Q: The target is the K structural protein.

Target sequence: MDLNLKVESFTQDRRDWLGSAHGTDAPVSVTLDVSKFTKATHYPDGYIKSGLPLGKITTGGKYGPYDDTATDGRQTLVGFLFTAQDVDARKVASTSVVGSMLIHCFIREAKLPVAVDAAGKTDVAGRIIFV

Starting antibody Fv: VH: DVQLQESGPSLVKPSQTLSLTCSVTGDSISLYFWSWIRKFPGNRLEYMGYVFFGSDTSYNPSLKSRISITRDTSKNQYYLDLNSVTTEDTATYYCANALKQYWGQGTLVTVSA VL: DIVLTQSPATLSVTPGNSVSLSCRASQSVNTALHWYQQKSHESPRLLIKYASTRASGIPSRFRGRGRGTRFRLSINSVETEDFGMYFCQQFRNETFTFGGGTKLEIK

Predicted starting complex, target first:
Amino acid sequence: MDLNLKVESFTQDRRDWLGSAHGTDAPVSVTLDVSKFTKATHYPDGYIKSGLPLGKITTGGKYGPYDDTATDGRQTLVGFLFTAQDVDARKVASTSVVGSMLIHCFIREAKLPVAVDAAGKTDVAGRIIFV
Amino acid sequence: DVQLQESGPSLVKPSQTLSLTCSVTGDSISLYFWSWIRKFPGNRLEYMGYVFFGSDTSYNPSLKSRISITRDTSKNQYYLDLNSVTTEDTATYYCANALKQYWGQGTLVTVSA
Amino acid sequence: DIVLTQSPATLSVTPGNSVSLSCRASQSVNTALHWYQQKSHESPRLLIKYASTRASGIPSRFRGRGRGTRFRLSINSVETEDFGMYFCQQFRNETFTFGGGTKLEIK
Repeated sequence: MDLNLKVESFTQDRRDWLGSAHGTDAPVSVTLDVSKFTKATHYPDGYIKSGLPLGKITTGGKYGPYDDTATDGRQTLVGFLFTAQDVDARKVASTSVVGSMLIHCFIREAKLPVAVDAAGKTDVAGRIIFV
Repeated sequence: DVQLQESGPSLVKPSQTLSLTCSVTGDSISLYFWSWIRKFPGNRLEYMGYVFFGSDTSYNPSLKSRISITRDTSKNQYYLDLNSVTTEDTATYYCANALKQYWGQGTLVTVSA
Repeated sequence: DIVLTQSPATLSVTPGNSVSLSCRASQSVNTALHWYQQKSHESPRLLIKYASTRASGIPSRFRGRGRGTRFRLSINSVETEDFGMYFCQQFRNETFTFGGGTKLEIK
């Protein structure tokens, strides 16, 4: 457990990327490896926005940003971060953050914080629908 | 390699319930959208509905009062029940996850007296 | 509900010629639209995903384009194996409606 994790409401994170309520009642618990995230790209305001596309890091089973060019497992899209994560609040003690991920849902593609390519859409075909 | 197979009666009398089973092999049904689609004489396709993770469903509004789609993940099967059928329900019925290009062979169901 | 209107209903073509099939939505579906082919006595086959991406194993003579309310499927140099029914399907919302289909036939 990350003792510096502050589970606070990020009222500015509106989840506009959700296309429906389907799948939002049972997100999967995940541990994010913050070392795989870039501040300028993923948390310029100090938090990782919900809707970030995620891939699973094969070694250790943590999650990082989907990256089709990666070779550590993140090249395969798995799901989307459900709850925004405050990264600046935990940089003192840990590079791991516990969060939640949607693996079956409707996604408003244009509202995602980071775009998903055709390869990523193929990875989740049949359980995640882009609208 | 994923396969879908419809099973059930080929003849149903008016006012009865049409019940079909889709058996899925090669993948678990627990994660995906699993749908029923029918093709009428004259080649029109109609989306009927789906069952989704957590047994959530969505139905075509024109069928909403008569349709039920359920699943049994222990058997890797999902089901169609269409109540109060009429001759206008005569069609070839498909189970499918069309978004991942999995389709069953289709089964012709005739509704007649 | 979103209504998809496909035109023409029937399209007669000589093999080797190119054709374009239309699908119009009653309201915007962005790119949430697939194209299917169904030959006689077969199940439908996914051709084009998300308006423009060919499904695995689909020949390059099939091309999809469009966004919003107007979509087209083009077939360059139609081959005899291409004859059959073509359907568009939208999935912008929870109801995955189909178009009425276009029959592509030899002539």

A: Every structure and binding effect discussed here is computed, not measured.

Q: Numbering each chain sequentially, with VH or VL marking antibody residues, what does VL F91→L + VL N93→V do?

A: It brings a large predicted loss. VL F91 rests against I129 on a target strand, while VL N93 only grazes target F106. The variant cannot be placed reliably. Leucine may cover I129 less well than a ring does, but either mutation could be responsible.

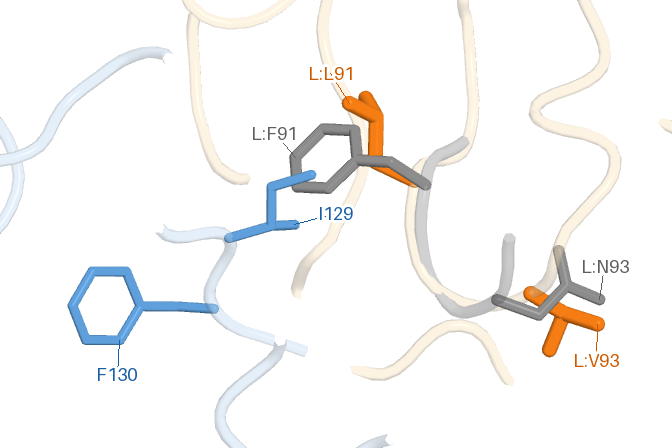
VL F91→L + VL N93→V on the earlier pose near target I129 and F130, with old side chains gray, new ones orange and target residues blue. Dashes in these pictures mark polar contacts in a single prediction; a bond that most other predictions lack is treated as absent in the text.

Q: What about VH L31→R?

A: It underperforms the starting design in silico. The leucine lightly touches target I103, H104 and R127. Arginine might bring unwelcome positive charge near R127, though there is no dependable pose to confirm that.

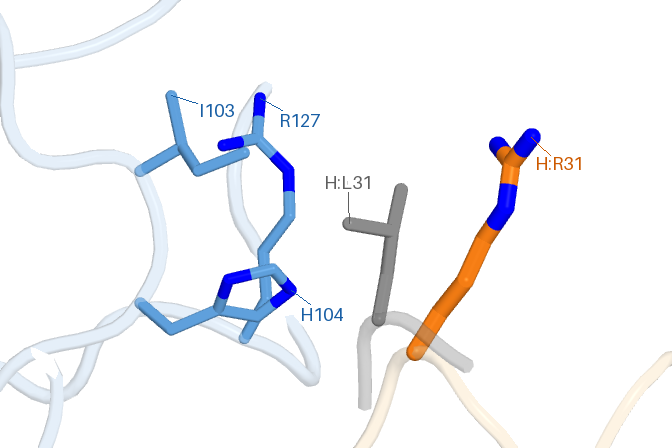
VH L31→R beside target I103, H104 and R127.

Q: And next door, VH Y32→V?

A: That is predicted to impair binding severely. The tyrosine lies against target loop residues G126 and R127. The variant's placement is uncertain, but a short, branched valine probably cannot reach the same surface.

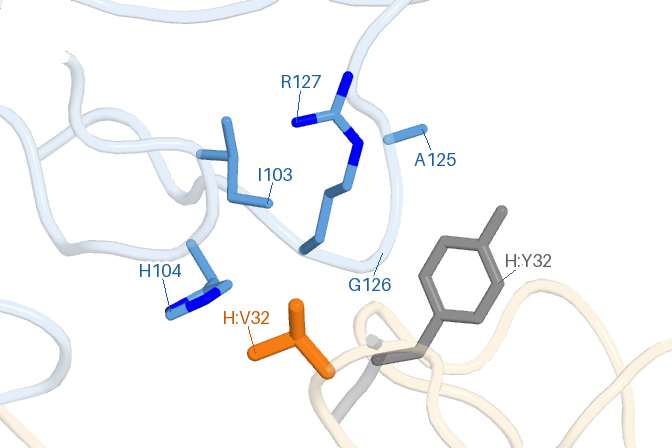
VH Y32→V on the earlier pose, near target H104, G126 and R127.

Q: How does VH L99→F + VL R92→S + VL N93→V fare?

A: It underperforms badly in silico, with no clear binding mode. Beforehand, VH L99 contacts target I129, VL N93 skims F106, and VL R92 leans on V131 near the target's R108. Serine would ease that charge repulsion but might give up the packing. This step cannot separate the three effects.

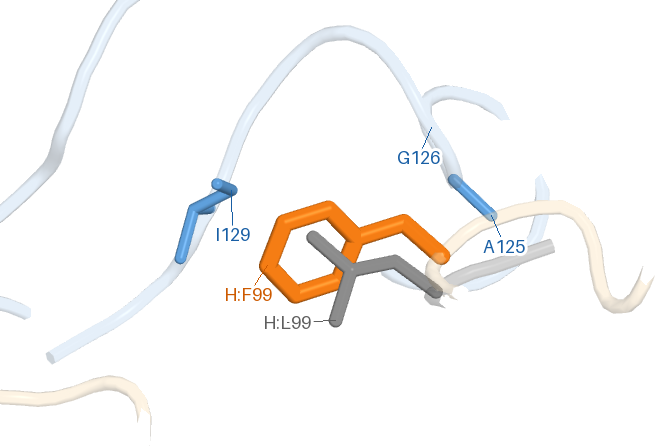
VH L99→F on the earlier pose, near target A125, G126 and I129.

Q: What happens with VH F53→Y + VH S55→G?

A: The pair gives a predicted gain and becomes the current lead. VH Y53 keeps the old ring's contacts with target A26 and H104, while VH position 55 makes no lasting contact before or after. Elsewhere, VL E94 now packs against target S20. The added hydroxyl may suit this partly polar patch, or glycine may relax the antibody loop, so neither gets sole credit.

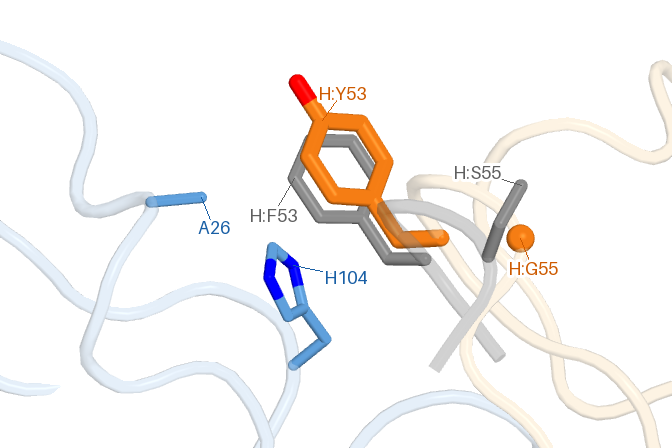
VH F53→Y + VH S55→G with target A26 and H104.

Q: From that lead, what does VH A98→I + VL N93→V give?

A: A large predicted loss, and no trustworthy pose. VH A98 and VL N93 only brush target G126 and F106 respectively, so their contacts explain little. Branched side chains may distort the antibody loops. VL N93→V recurs in losing combinations, which makes it suspect without isolating it.

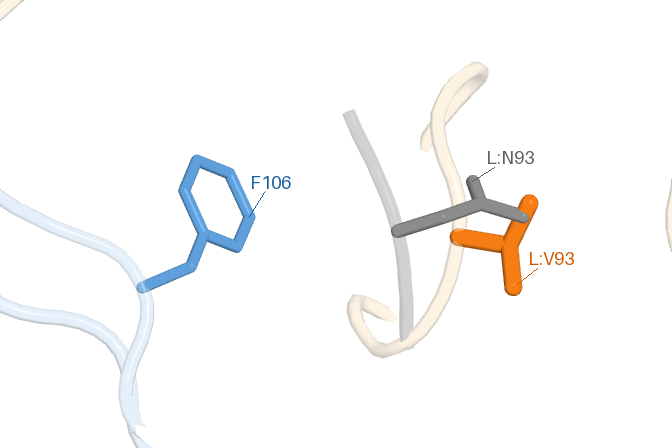
VL N93→V on the earlier pose, beside target F106.

Q: What about VH F33→E + VL K49→S?

A: Together they are predicted to impair binding sharply. VH F33 nestles against target F106, G126, R127 and I129, with a backbone hydrogen bond to G126. VL K49 hydrogen-bonds to T122 on a target helix. The new contacts are unresolved, but glutamate would put charge against hydrophobic residues, and serine is probably too short to reach T122.

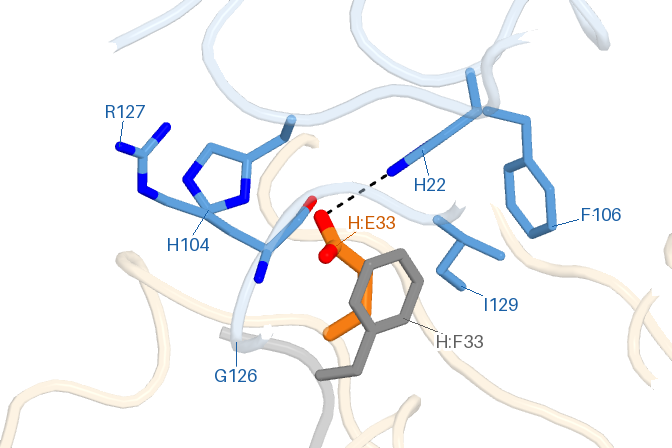
VH F33→E among target F106, G126, R127 and I129.

Q: And VH L31→R + VH A98→T + VH L99→F?

A: This outperforms the current lead in silico, and all three mutations carry forward. VH R31 grazes target H104 and R127 as leucine did, VH T98 drops a faint touch on G126, and VH F99 keeps the packing against I129. VH F52 gains contacts with target G23, C105 and F106. Meanwhile, VH Y32 loses target R127, and VL E94 loses its packing against F106 and a hydrogen bond to S20.

The interface seems to settle differently, perhaps around the larger ring. VH L31→R underperforms alone and VH L99→F appears in an earlier losing set, so context seems to matter, and no single mutation can be credited.

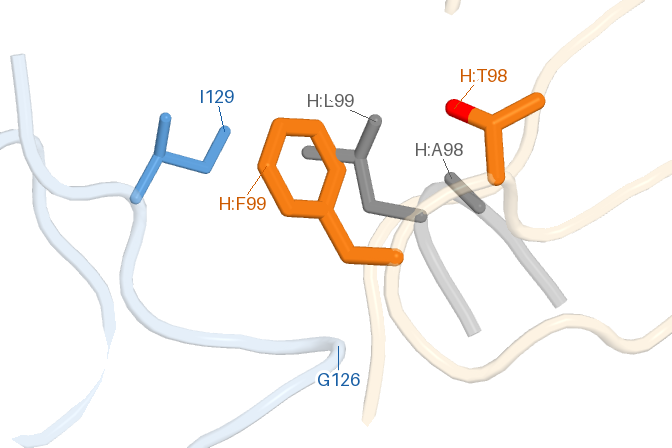
VH L99→F + VH A98→T near target G126 and I129.

Q: What does VH S58→G do?

A: It is predicted to improve binding and joins the current lead. The serine's slight contact with target H22 disappears, but neighboring VH T57 gains a backbone hydrogen bond to that histidine. Glycine plausibly gives the backbone the room or flexibility to make it.

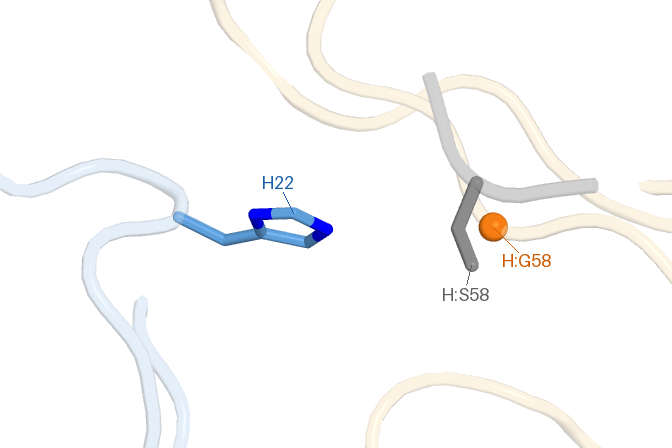
VH S58→G beside target H22.

Q: How about VH K100→N + VL E94→L?

A: The predicted loss is large. In the current lead, VH K100 lies against target A125, while VL E94 hydrogen-bonds to S20 and contacts both S20 and H22. No convincing complex emerges. Leucine cannot make that side-chain hydrogen bond, and asparagine lacks lysine's long carbon chain, so both may contribute.

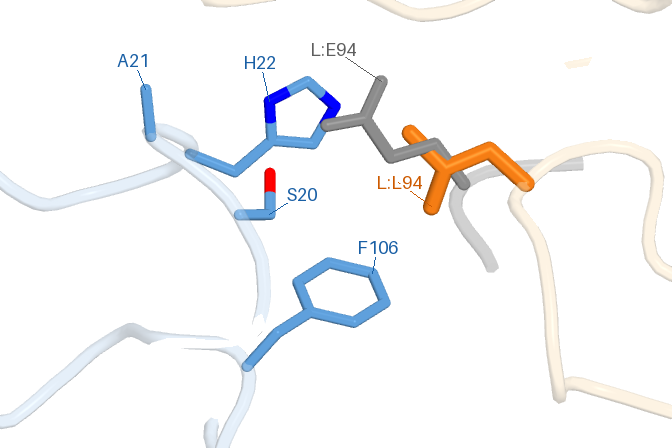
VL E94→L on the earlier pose, near target S20, H22 and F106.

Q: What comes of VH F33→K + VL K49→R + VL F96→L?

A: It underperforms by a wide margin in silico. VH F33 covers target G126 and I129, VL F96 covers F106 and I129, and VL K49 bonds to T122. The variant's position is unclear, but removing two rings from one hydrophobic patch while adding charge is a likely cause. The arginine's own effect is unknown.

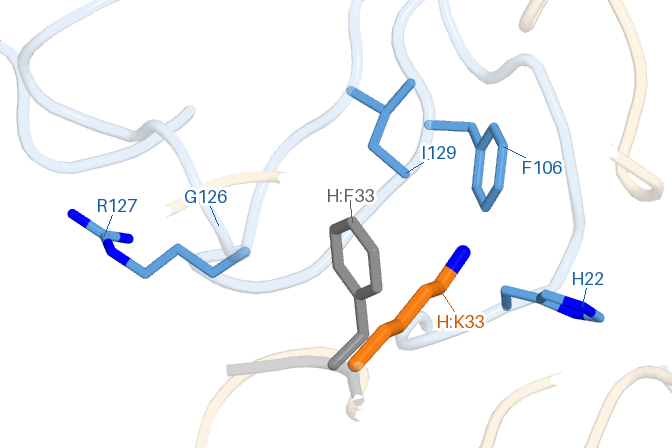
VH F33→K on the earlier pose, near target F106, G126 and I129.

Q: And VH Y32→W?

A: That is a large predicted loss. Tryptophan keeps tyrosine's contact with target G126, adds R127 and makes a backbone hydrogen bond to H104. However, VH F33 stops packing against target G126, VH N97 loses its hydrogen bond to that residue's backbone, and VH K100 leaves A125. The bigger ring appears to gain contacts at its neighbors' expense. Since valine also underperforms, tyrosine seems the best fit of the three.

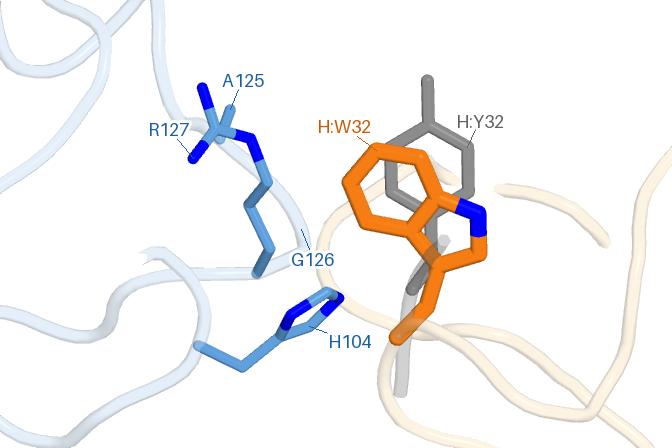
VH Y32→W with target H104, A125, G126 and R127.

Q: What is the effect of VH N97→Y + VL Y50→S?

A: It is predicted to impair binding greatly. Both original residues hydrogen-bond to the target backbone, VH N97 at G126 and VL Y50 at F130, and the tyrosine also rests on K121 and F130. With no reliable pose, the inference is that one mutation crowds the target loop while the other leaves a gap.

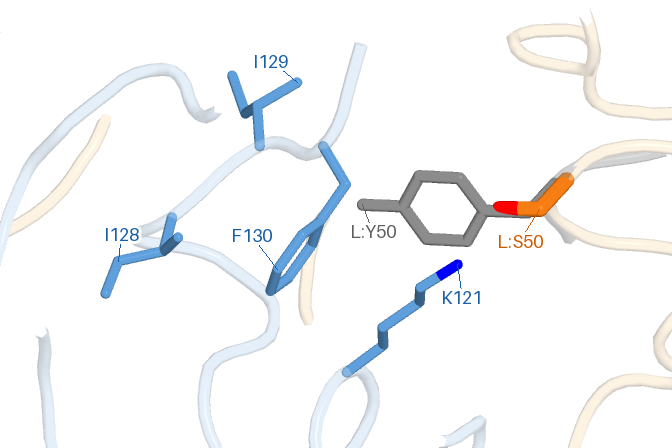
VL Y50→S on the earlier pose, near target K121 and F130.

Q: What about VL T31→N?

A: It strongly underperforms in silico and cannot be placed with confidence. The threonine only skims target E109, so the contacts do not explain a loss this large.

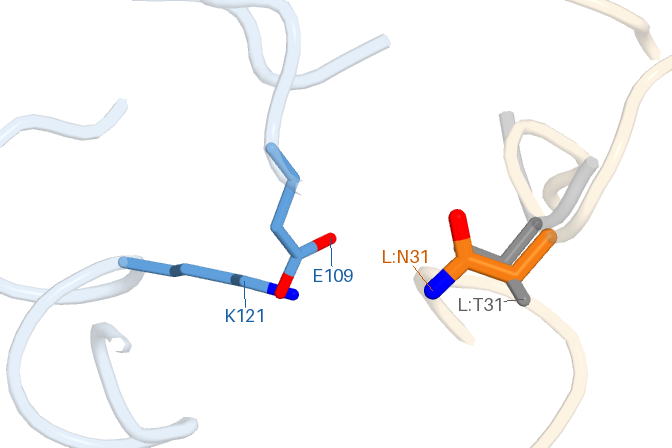
VL T31→N on the earlier pose, near target E109 and K121.

Q: How does VH K100→N + VL E94→T do?

A: It gives a steep predicted loss. VH N100 merely brushes target A125 and G126, where lysine packed against A125. VL T94 contacts target H22 and F106 but lacks glutamate's hydrogen bond to S20. VH R31 and VH Y32 gain contacts around target H104 and R127, yet VH F33 loses its packing against G126, VH N97 its bond there, and VH F52 its contact with F106. As with VH Y32→W, a looser hold on target A125 and G126 may outweigh the additions.

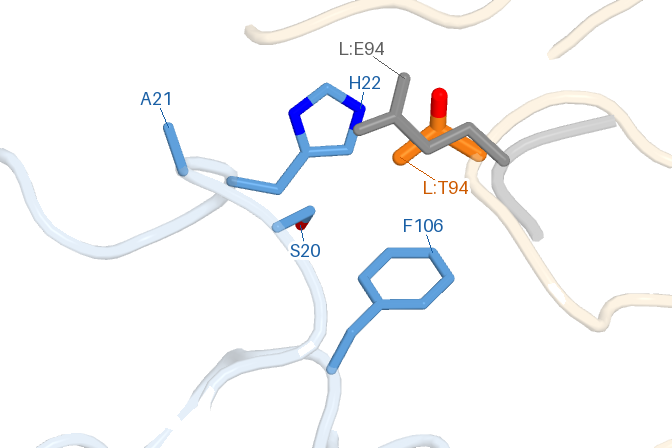
VL E94→T with target S20, H22 and F106.

Q: And VL F91→Y?

A: One added hydroxyl is predicted to impair binding severely. The phenylalanine sits against target I129, and the variant has no settled pose. The hydroxyl may be crowded, or buried without a hydrogen-bond partner.

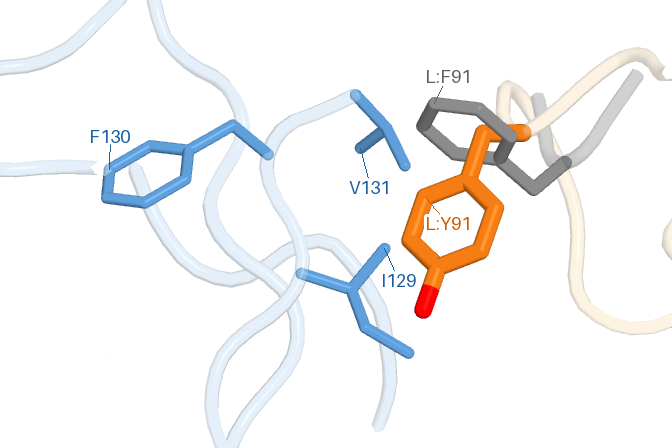
VL F91→Y on the earlier pose, near target I129, F130 and V131.

Q: What does VH N97→S + VH K100→N + VL F96→Y do?

A: It underperforms heavily in silico, and its contacts are unresolved. In the current lead, VH N97 bonds to target G126, VH K100 meets A125, and VL F96 lies on F106 and I129. Shorter side chains may release the target loop, and a hydroxyl may suit the hydrophobic strands poorly, but this step isolates neither effect.

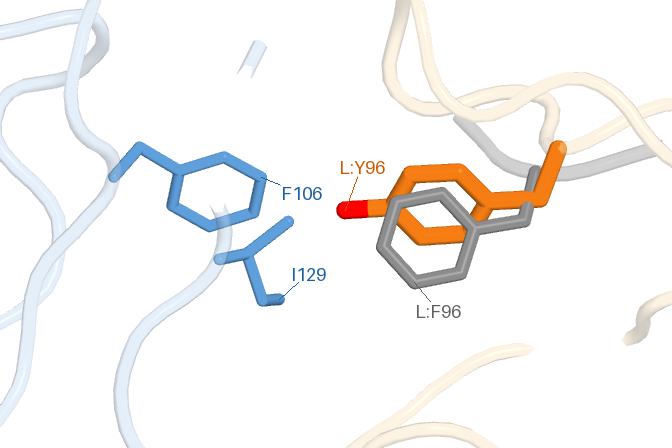
VL F96→Y on the earlier pose, near target F106 and I129.

Q: Which design comes out best overall?

A: The one carrying VH L31→R + VH F53→Y + VH S55→G + VH S58→G + VH A98→T + VH L99→F, with VL unchanged. It far outperforms the start in silico, and its interface is modelled with confidence.

Final design: VH: DVQLQESGPSLVKPSQTLSLTCSVTGDSISRYFWSWIRKFPGNRLEYMGYVFYGGDTGYNPSLKSRISITRDTSKNQYYLDLNSVTTEDTATYYCANTFKQYWGQGTLVTVSA VL: DIVLTQSPATLSVTPGNSVSLSCRASQSVNTALHWYQQKSHESPRLLIKYASTRASGIPSRFRGRGRGTRFRLSINSVETEDFGMYFCQQFRNETFTFGGGTKLEIK

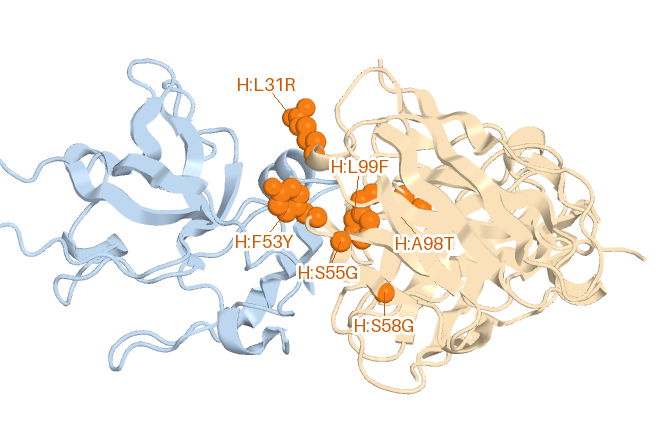
The whole final complex, with the target pale blue, the binder pale orange and the side chains that differ from the start as orange spheres.

Q: So what does this target want from a binder?

A: The predictions favor nonpolar rings over the target's strand residues F106 and I129, supplied by VH F33, VH F52, VH F99, VL F91 and VL F96. They also favor a close fit at target A125 and G126, using tyrosine at VH 32, a hydrogen-bonding asparagine at VH 97 and a long lysine at VH 100.

Around target S20 to G23, they favor hydrogen-bonding groups: VH Y50, VH D56, VL E94 and the VH T57 backbone, apparently helped by glycine at VH 58. A ring at VH 53 covers target A26 and H104, VL Y50 bonds to the backbone of target F130, and VL K49 reaches T122.

They argue against adding charge or hydroxyls over target I129, shrinking the rings there, resizing VH Y32, or trading the hold on target G126 for contacts elsewhere. Several of these preferences rest on combined mutations, so the firmest are the isolated ones: tyrosine at VH 32, glycine at VH 58, phenylalanine at VL 91 and, for reasons the contacts leave open, threonine at VL 31.